# Mutations in a helical minibinder against BLOC-1-related complex subunit 7

Target, BLOC-1-related complex subunit 7 from Coemansia (possibly one domain of the protein): MNGIKTTAVEEAQTDIREHTQAIVGELGLLTQEMSGGSEVREMLSKVSRQTAISLDMCIKDTQQSLVNAQSTAARLAAKVEDANERWRSLDKTVDIIKVSSASM

Starting binder, 86 residues: SEIKKNIEELEKVLEARALVIAEKEELAREVEEAAEEVGGDKAERLRKILKKLNKVIKKMKEARELPEEILEEKKEEEEIEKILDL

This is the structural model for those sequences.
Amino acid sequence: MNGIKTTAVEEAQTDIREHTQAIVGELGLLTQEMSGGSEVREMLSKVSRQTAISLDMCIKDTQQSLVNAQSTAARLAAKVEDANERWRSLDKTVDIIKVSSASM
Amino acid sequence: SEIKKNIEELEKVLEARALVIAEKEELAREVEEAAEEVGGDKAERLRKILKKLNKVIKKMKEARELPEEILEEKKEEEEIEKILDL
Repeated sequence: MNGIKTTAVEEAQTDIREHTQAIVGELGLLTQEMSGGSEVREMLSKVSRQTAISLDMCIKDTQQSLVNAQSTAARLAAKVEDANERWRSLDKTVDIIKVSSASM
Repeated sequence: SEIKKNIEELEKVLEARALVIAEKEELAREVEEAAEEVGGDKAERLRKILKKLNKVIKKMKEARELPEEILEEKKEEEEIEKILDL
């Protein structure tokens, strides 16, 4: 299960990276074609920079978040299984106490 | 508890992702406004960029859904651990 979800996340991250790079590239070309001092040109230059700045952070944060969550899920599943074993052992101990008490 | 610290780390990551998504949504609005203002060939190119940007935003939201589901599972598992006194 974790392998399948990790692969899907990696594919989504690749898509995000490729689309973001295309957006920044097209914005760059468009702003070069526009007259300097244009309010729209300055706004598009801002959009291009802000899009480019968050690219690595978006990719790293998504990948790291899923790795952390999957690791945490695996560790908790182990703790839950251990707790279930402890509860089953406790049930056996309670049964022993009940049998001992009844045999007065 | 180690589980509580892991929950806090995941929440922090999800909050950072929400900020990035909100920033991209604001950028999408700015591109849309620019397309309305310039018209012509440049507007058509900006609408293509907007379509790609909206696709990126959609994929970011989809990539965020799995960690959100895991976070909810962790909160439930934290409650179970608390009940079981682990």

The site runs along the target's helices. In the starting design, binder helix 1 follows the target from R75 and L76 past T62 and S54 to V40, while helix 2 runs from target M34 past I23 and H19 to K5 and also reaches L66, A73 and L76. All structures and effects on binding described here come from computational prediction, and none is measured.

## V56A and L66I

The variant carrying V56A and L66I is predicted to bind more weakly than the starting design. In helix 2, binder V56 originally rests against target H19, and binder L66 against target K5 and V9. Alanine offers less nonpolar surface and isoleucine branches closer to the backbone, but the variant cannot be placed reliably, so its contacts offer no explanation. The starting design remains the running best.

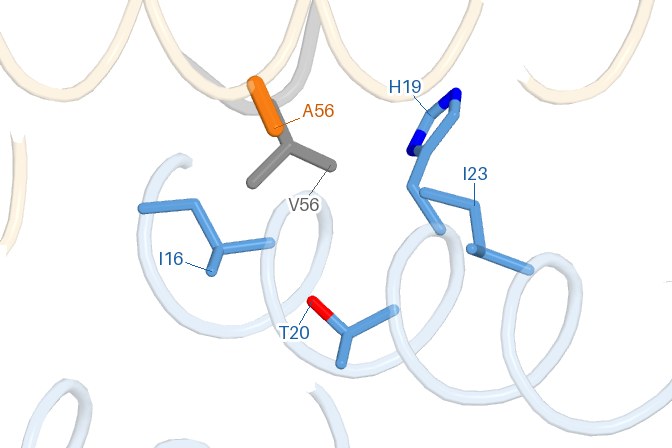
V56A near target I16, H19, T20 and I23, with the variant laid onto the earlier pose and the old side chain in gray, the new in orange and target residues in blue. In every panel, a dashed line is a polar contact in that particular model; the description keeps to bonds found in a majority of the models.

## L27F and K52L

Together, L27F and K52L are expected to enhance affinity. In helix 1, F27 presents a larger surface to the same target residues as the leucine, V47 and Q50. In helix 2, K52 meets only target I23, whereas L52 also covers H19 and A22. Either mutation may help by burying more nonpolar surface, and both enter the running best.

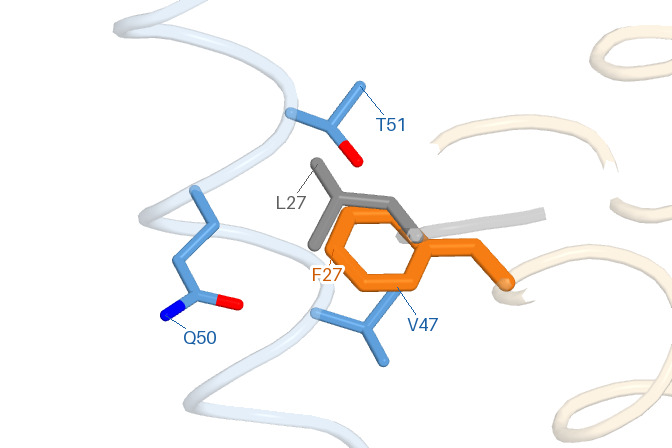
L27F beside target V47, Q50 and T51.

## L52R, K55Y and A63I

Predicted binding is improved by L52R, K55Y and A63I in helix 2. R52 preserves the leucine's contacts with target H19, A22 and I23, presumably through its aliphatic stem. Y55 keeps the lysine's contact with target H19 and also lies against and hydrogen-bonds to target D15, whose salt bridge to binder K59 disappears. I63 grazes target A12, Q13 and I16, where alanine has no persistent contact. The tyrosine is a plausible contributor, though its effect is not isolated. All three are carried forward.

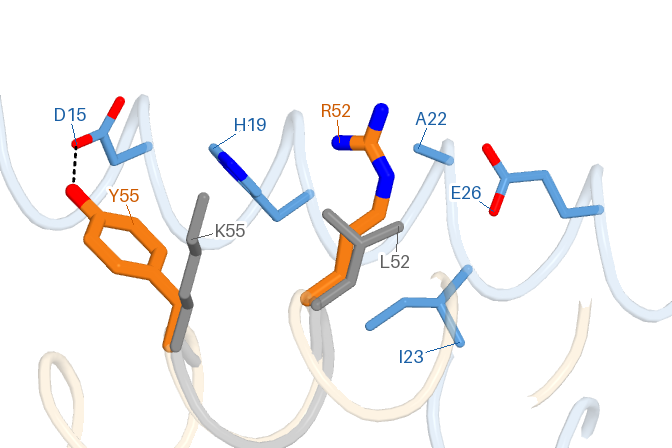
L52R and K55Y with target D15, H19, A22, I23 and E26.

## E23M, K24F and E30L

The helix 1 mutations E23M, K24F and E30L are predicted to stabilize the complex substantially. M23 settles against target Q50 and S54, which the glutamate only brushes. F24 gives up the lysine's hydrogen bond to target S54, retains T51 and gains T20 and L55. Binder L30 extends the glutamate's contact with target M43 to V47. This stretch of the target is largely uncharged, so replacing charges with nonpolar groups probably improves packing and lowers the cost of shedding water. The variant becomes the running best.

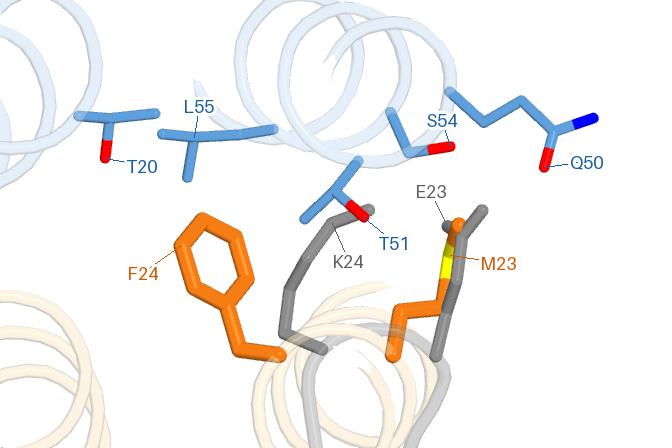
K24F and E23M with target T20, Q50, T51, S54 and L55.

## V38Y, K59L and L66I

With V38Y, K59L and L66I, predicted binding is essentially unchanged. Y38 firms up the valine's marginal contact with target M34. L59 adds target D15 to the lysine's contact with I16, and I66 adds target K5 to V9. These additions bring no net benefit, and none is kept. Tolerance of L66I here suggests, without proof, that V56A accounts for the earlier loss.

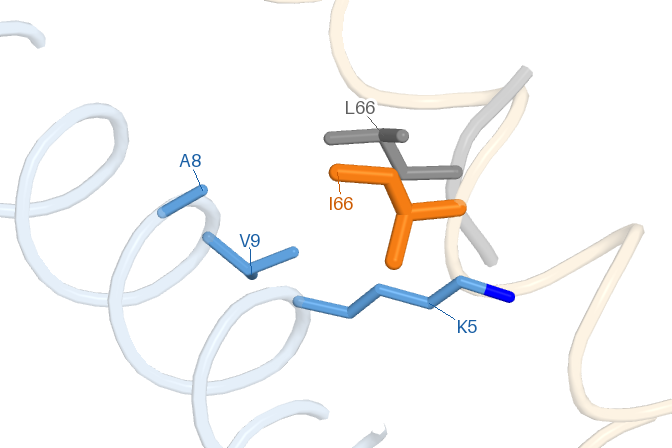
L66I beside target K5, A8 and V9.

## F27L, L53M and L84Q

Combining F27L, L53M and L84Q is expected to reduce affinity sharply. In the running best, binder F27 nestles among target I23, L27, V47, S48 and T51, and leucine no longer reaches I23 or T51. M53 maintains the contact with target I23, while Q84 loses a faint one with target V80. An underfilled pocket at position 27 is the likeliest cause, and the running best stands.

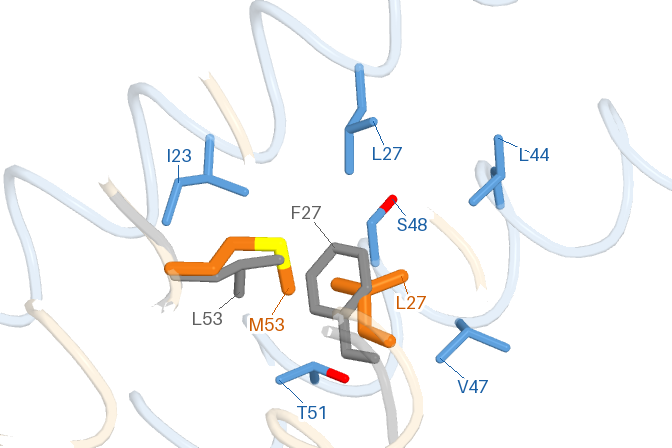
F27L and L53M with target I23, L27, L44, V47, S48 and T51.

## E9Q, A16S and R17N

E9Q, A16S and R17N in helix 1 are computed to be about neutral. Q9 retains the hydrogen bond to target N68 and adds contact with S65, and S16, like alanine, just skims target C58. N17 keeps the arginine's contact with target C58 and hydrogen bond to T62 but loses the bond to Q13. Neutral polar groups thus appear adequate here, although the mutations are not adopted.

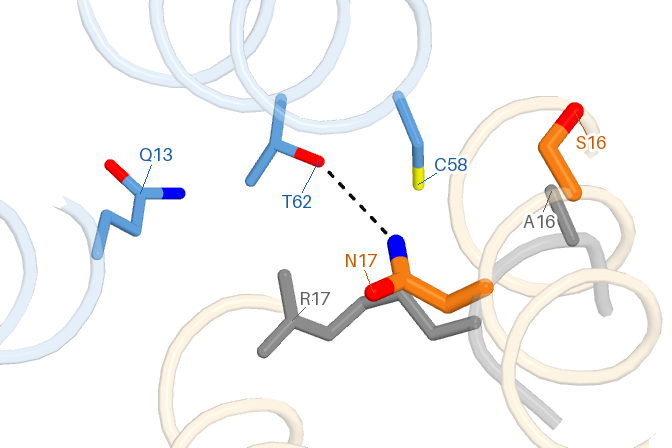
R17N and A16S near target Q13, C58 and T62.

## N6V and K59L

The variant with N6V and K59L is predicted to bind much more weakly and is set aside. V6 touches target N68 and A69 but cannot make the asparagine's hydrogen bond to T72. L59, like lysine, contacts target I16. Elsewhere, binder R17 loses its hydrogen bonds to target Q13 and T62, and binder Y55 its bond to target D15. The penalty may reflect this wider disturbance more than either mutated site.

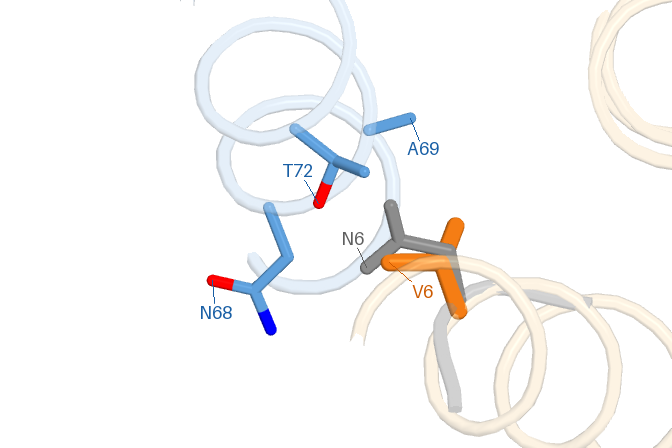
N6V beside target N68, A69 and T72.

## E9L, L30R and K42G

E9L, L30R and K42G are computed to be strongly unfavorable, and no dependable bound arrangement emerges. In the running best, which is retained, binder E9 hydrogen-bonds to target N68, binder L30 covers target M43 and V47, and binder K42 lies along target L30, E33 and M34. The mutations remove a polar partner, put a charge at a hydrophobic patch and introduce a helix-weakening glycine, any of which could contribute.

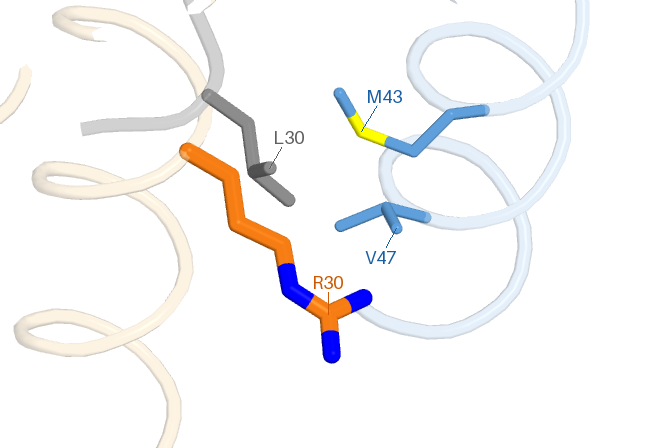
L30R beside target M43 and V47.

## A34G, E73M and E81I

Predicted binding is greatly reduced by A34G, E73M and E81I. G34 loses the alanine's contact with target L44 and only grazes V40 and M43. M73 exchanges a salt bridge with target K5 for contact with L76, and I81 loses the glutamate's light contact with target L76 and K79. The missing charge pair and a more flexible helix 1 are both possible causes. None of the mutations is kept.

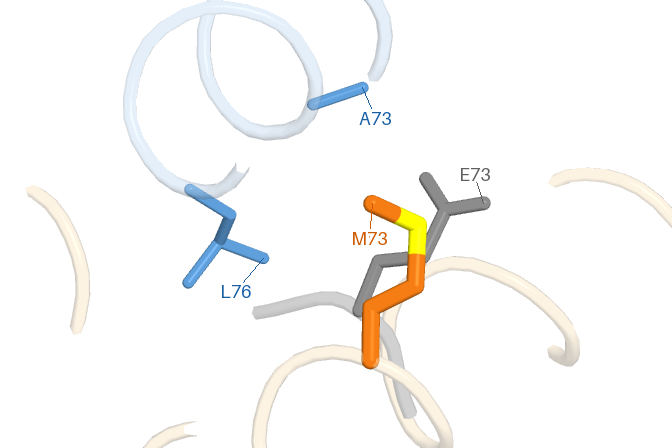
E73M near target A73 and L76, with the old binder laid onto the new pose.

## N6V, F27L and K59L

Introducing N6V, F27L and K59L is predicted to destabilize the complex, leaving the running best in place. V6 again forfeits the hydrogen bond to target T72, binder L27 again falls short of target I23 and T51, and L59 stays against target I16. The loss is milder than with N6V and K59L alone. The contacts do not explain this, and the effects evidently do not simply add.

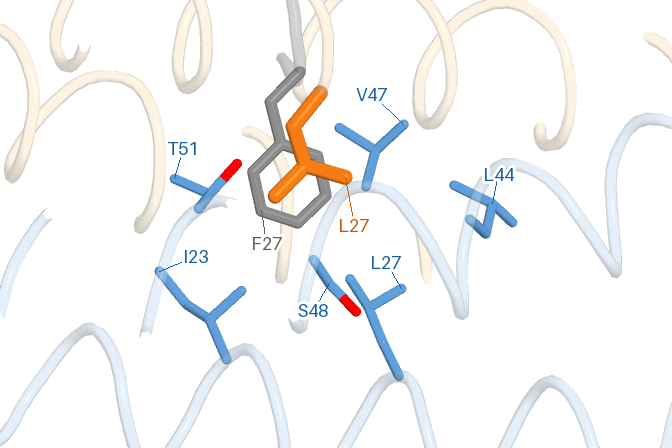
F27L among target I23, L27, L44, V47, S48 and T51.

## N6V, L53V and P67L

N6V, L53V and P67L leave predicted binding about the same. V6 still lacks the hydrogen bond to target T72, V53 preserves the leucine's contact with target I23, and L67 extends the proline's contact with target V9 to T62 and L66. Either the T72 bond is dispensable or the added packing offsets its loss. The running best does not change.

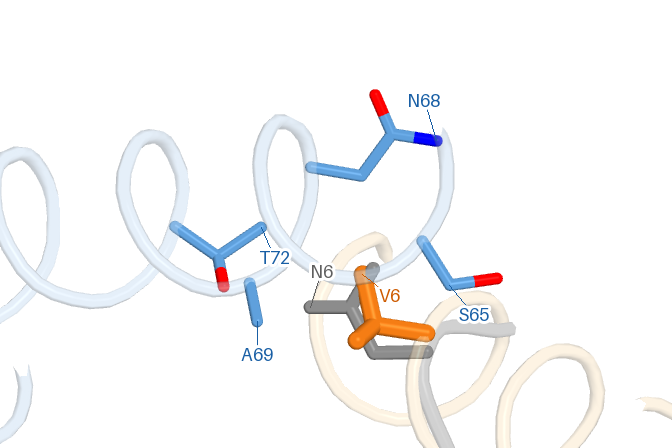
N6V with target S65, N68, A69 and T72.

## F27I and R45V

The pair F27I and R45V is expected to reduce affinity markedly. The binder shifts, taking I27 out of the phenylalanine's pocket to target C58. V45 meets target M43 in place of the arginine's contact with target L30 and salt bridge to E33. Binder E2 and N6 also lose their polar links to target R75 and T72. The ring, the salt bridge or both may hold the helices in register, and both original residues stay.

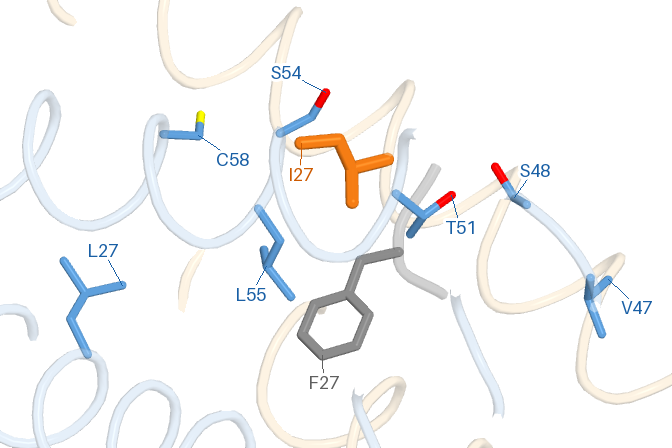
F27I with target L27, V47, S48, T51, S54, L55 and C58.

## K42F, I49V and E81G

K42F, I49V and E81G in helix 2 are predicted to weaken binding considerably and are dropped. F42 keeps the lysine's contacts with target L30, E33 and M34 but offers no positive charge near E33. V49 retains target E26 and L27 and adds I23, while G81 loses light contact with target L76 and K79. These modest changes explain little, though the glycine may loosen the helix, and binder V20 separates from target S54 and L55.

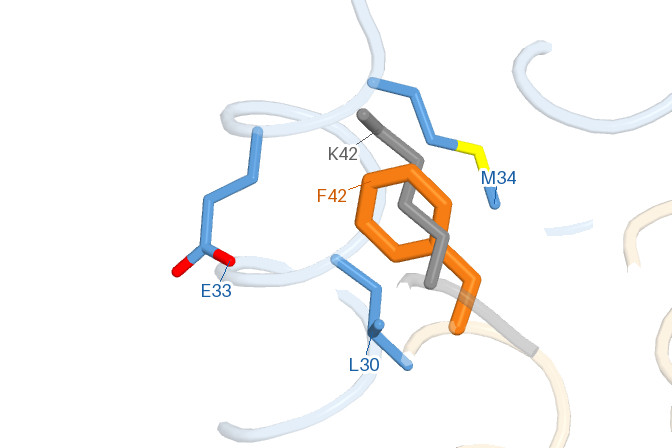
K42F beside target L30, E33 and M34.

## V13Y and E77L

With V13Y and E77L, the complex is predicted to be much less stable. Y13 stays on target D61 but trades T62 for S65, while L77 keeps the glutamate's contacts with target A73 and L76. Neighboring binder residues E9 and R17 lose hydrogen bonds to target N68 and Q13, respectively, suggesting that tyrosine crowds this polar stretch. A cost from E77L cannot be excluded, and neither mutation is retained.

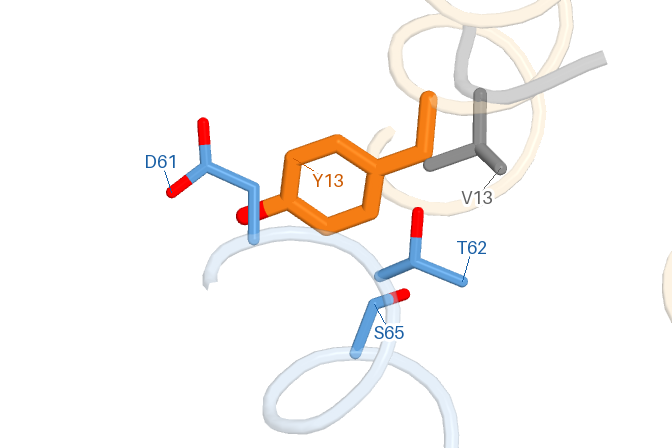
V13Y beside target D61, T62 and S65.

## V20F and F24N

V20F and F24N are computed to be unfavorable, so the running best stands. F20 meets the same target residues as valine: S54, L55 and C58. N24 hydrogen-bonds to target S54, as the starting lysine does, but abandons the ring's contacts with T20, T51 and L55. That bond probably compensates poorly for the lost packing, although F20 may also be too bulky.

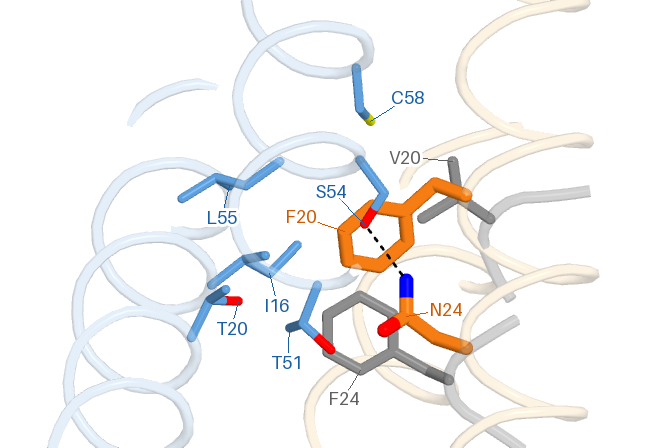
V20F and F24N with target I16, T20, T51, S54, L55 and C58.

## Final design and preferences of the target

The overall best design carries E23M, K24F, L27F, E30L, K52R, K55Y and A63I. It has a confidently modelled interface and is predicted to bind far more tightly than the starting design.

Final binder: SEIKKNIEELEKVLEARALVIAMFEEFARLVEEAAEEVGGDKAERLRKILKRLNYVIKKMKEIRELPEEILEEKKEEEEIEKILDL

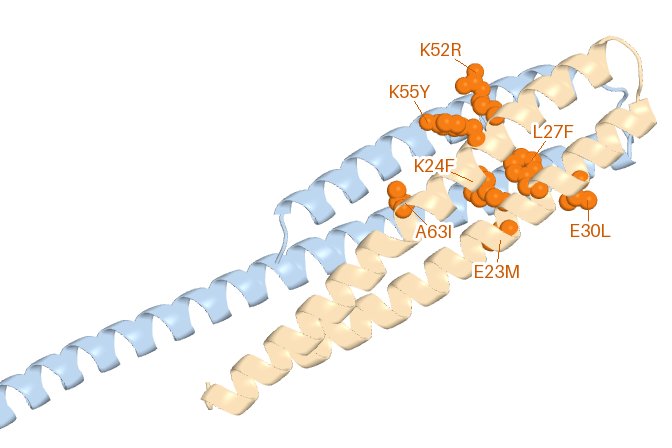
The final complex, with the target in pale blue, the binder in pale orange and side chains that differ from the start as orange spheres.

Although every mutation is assessed in combination, the predictions favor a nonpolar center on binder helix 1. F24 covers target T20, T51 and L55, and F27 fills the pocket formed by target I23, L27, V47, S48 and T51, with binder V20, M23 and L30 on either side. On helix 2, they favor a long side chain at position 52 over target H19, A22 and I23, and are consistent with a hydrogen-bonding aromatic at 55 near target D15.

Around this center, the favored design keeps binder K42 and R45 near target E33, binder E73 near target K5, and polar residues at 9 and 17 for target N68 and T62. The predictions argue against aliphatic replacements for F27, polar or charged residues at 24 and 30, glycine within the helices and, more tentatively, bulky rings at 13 and 20.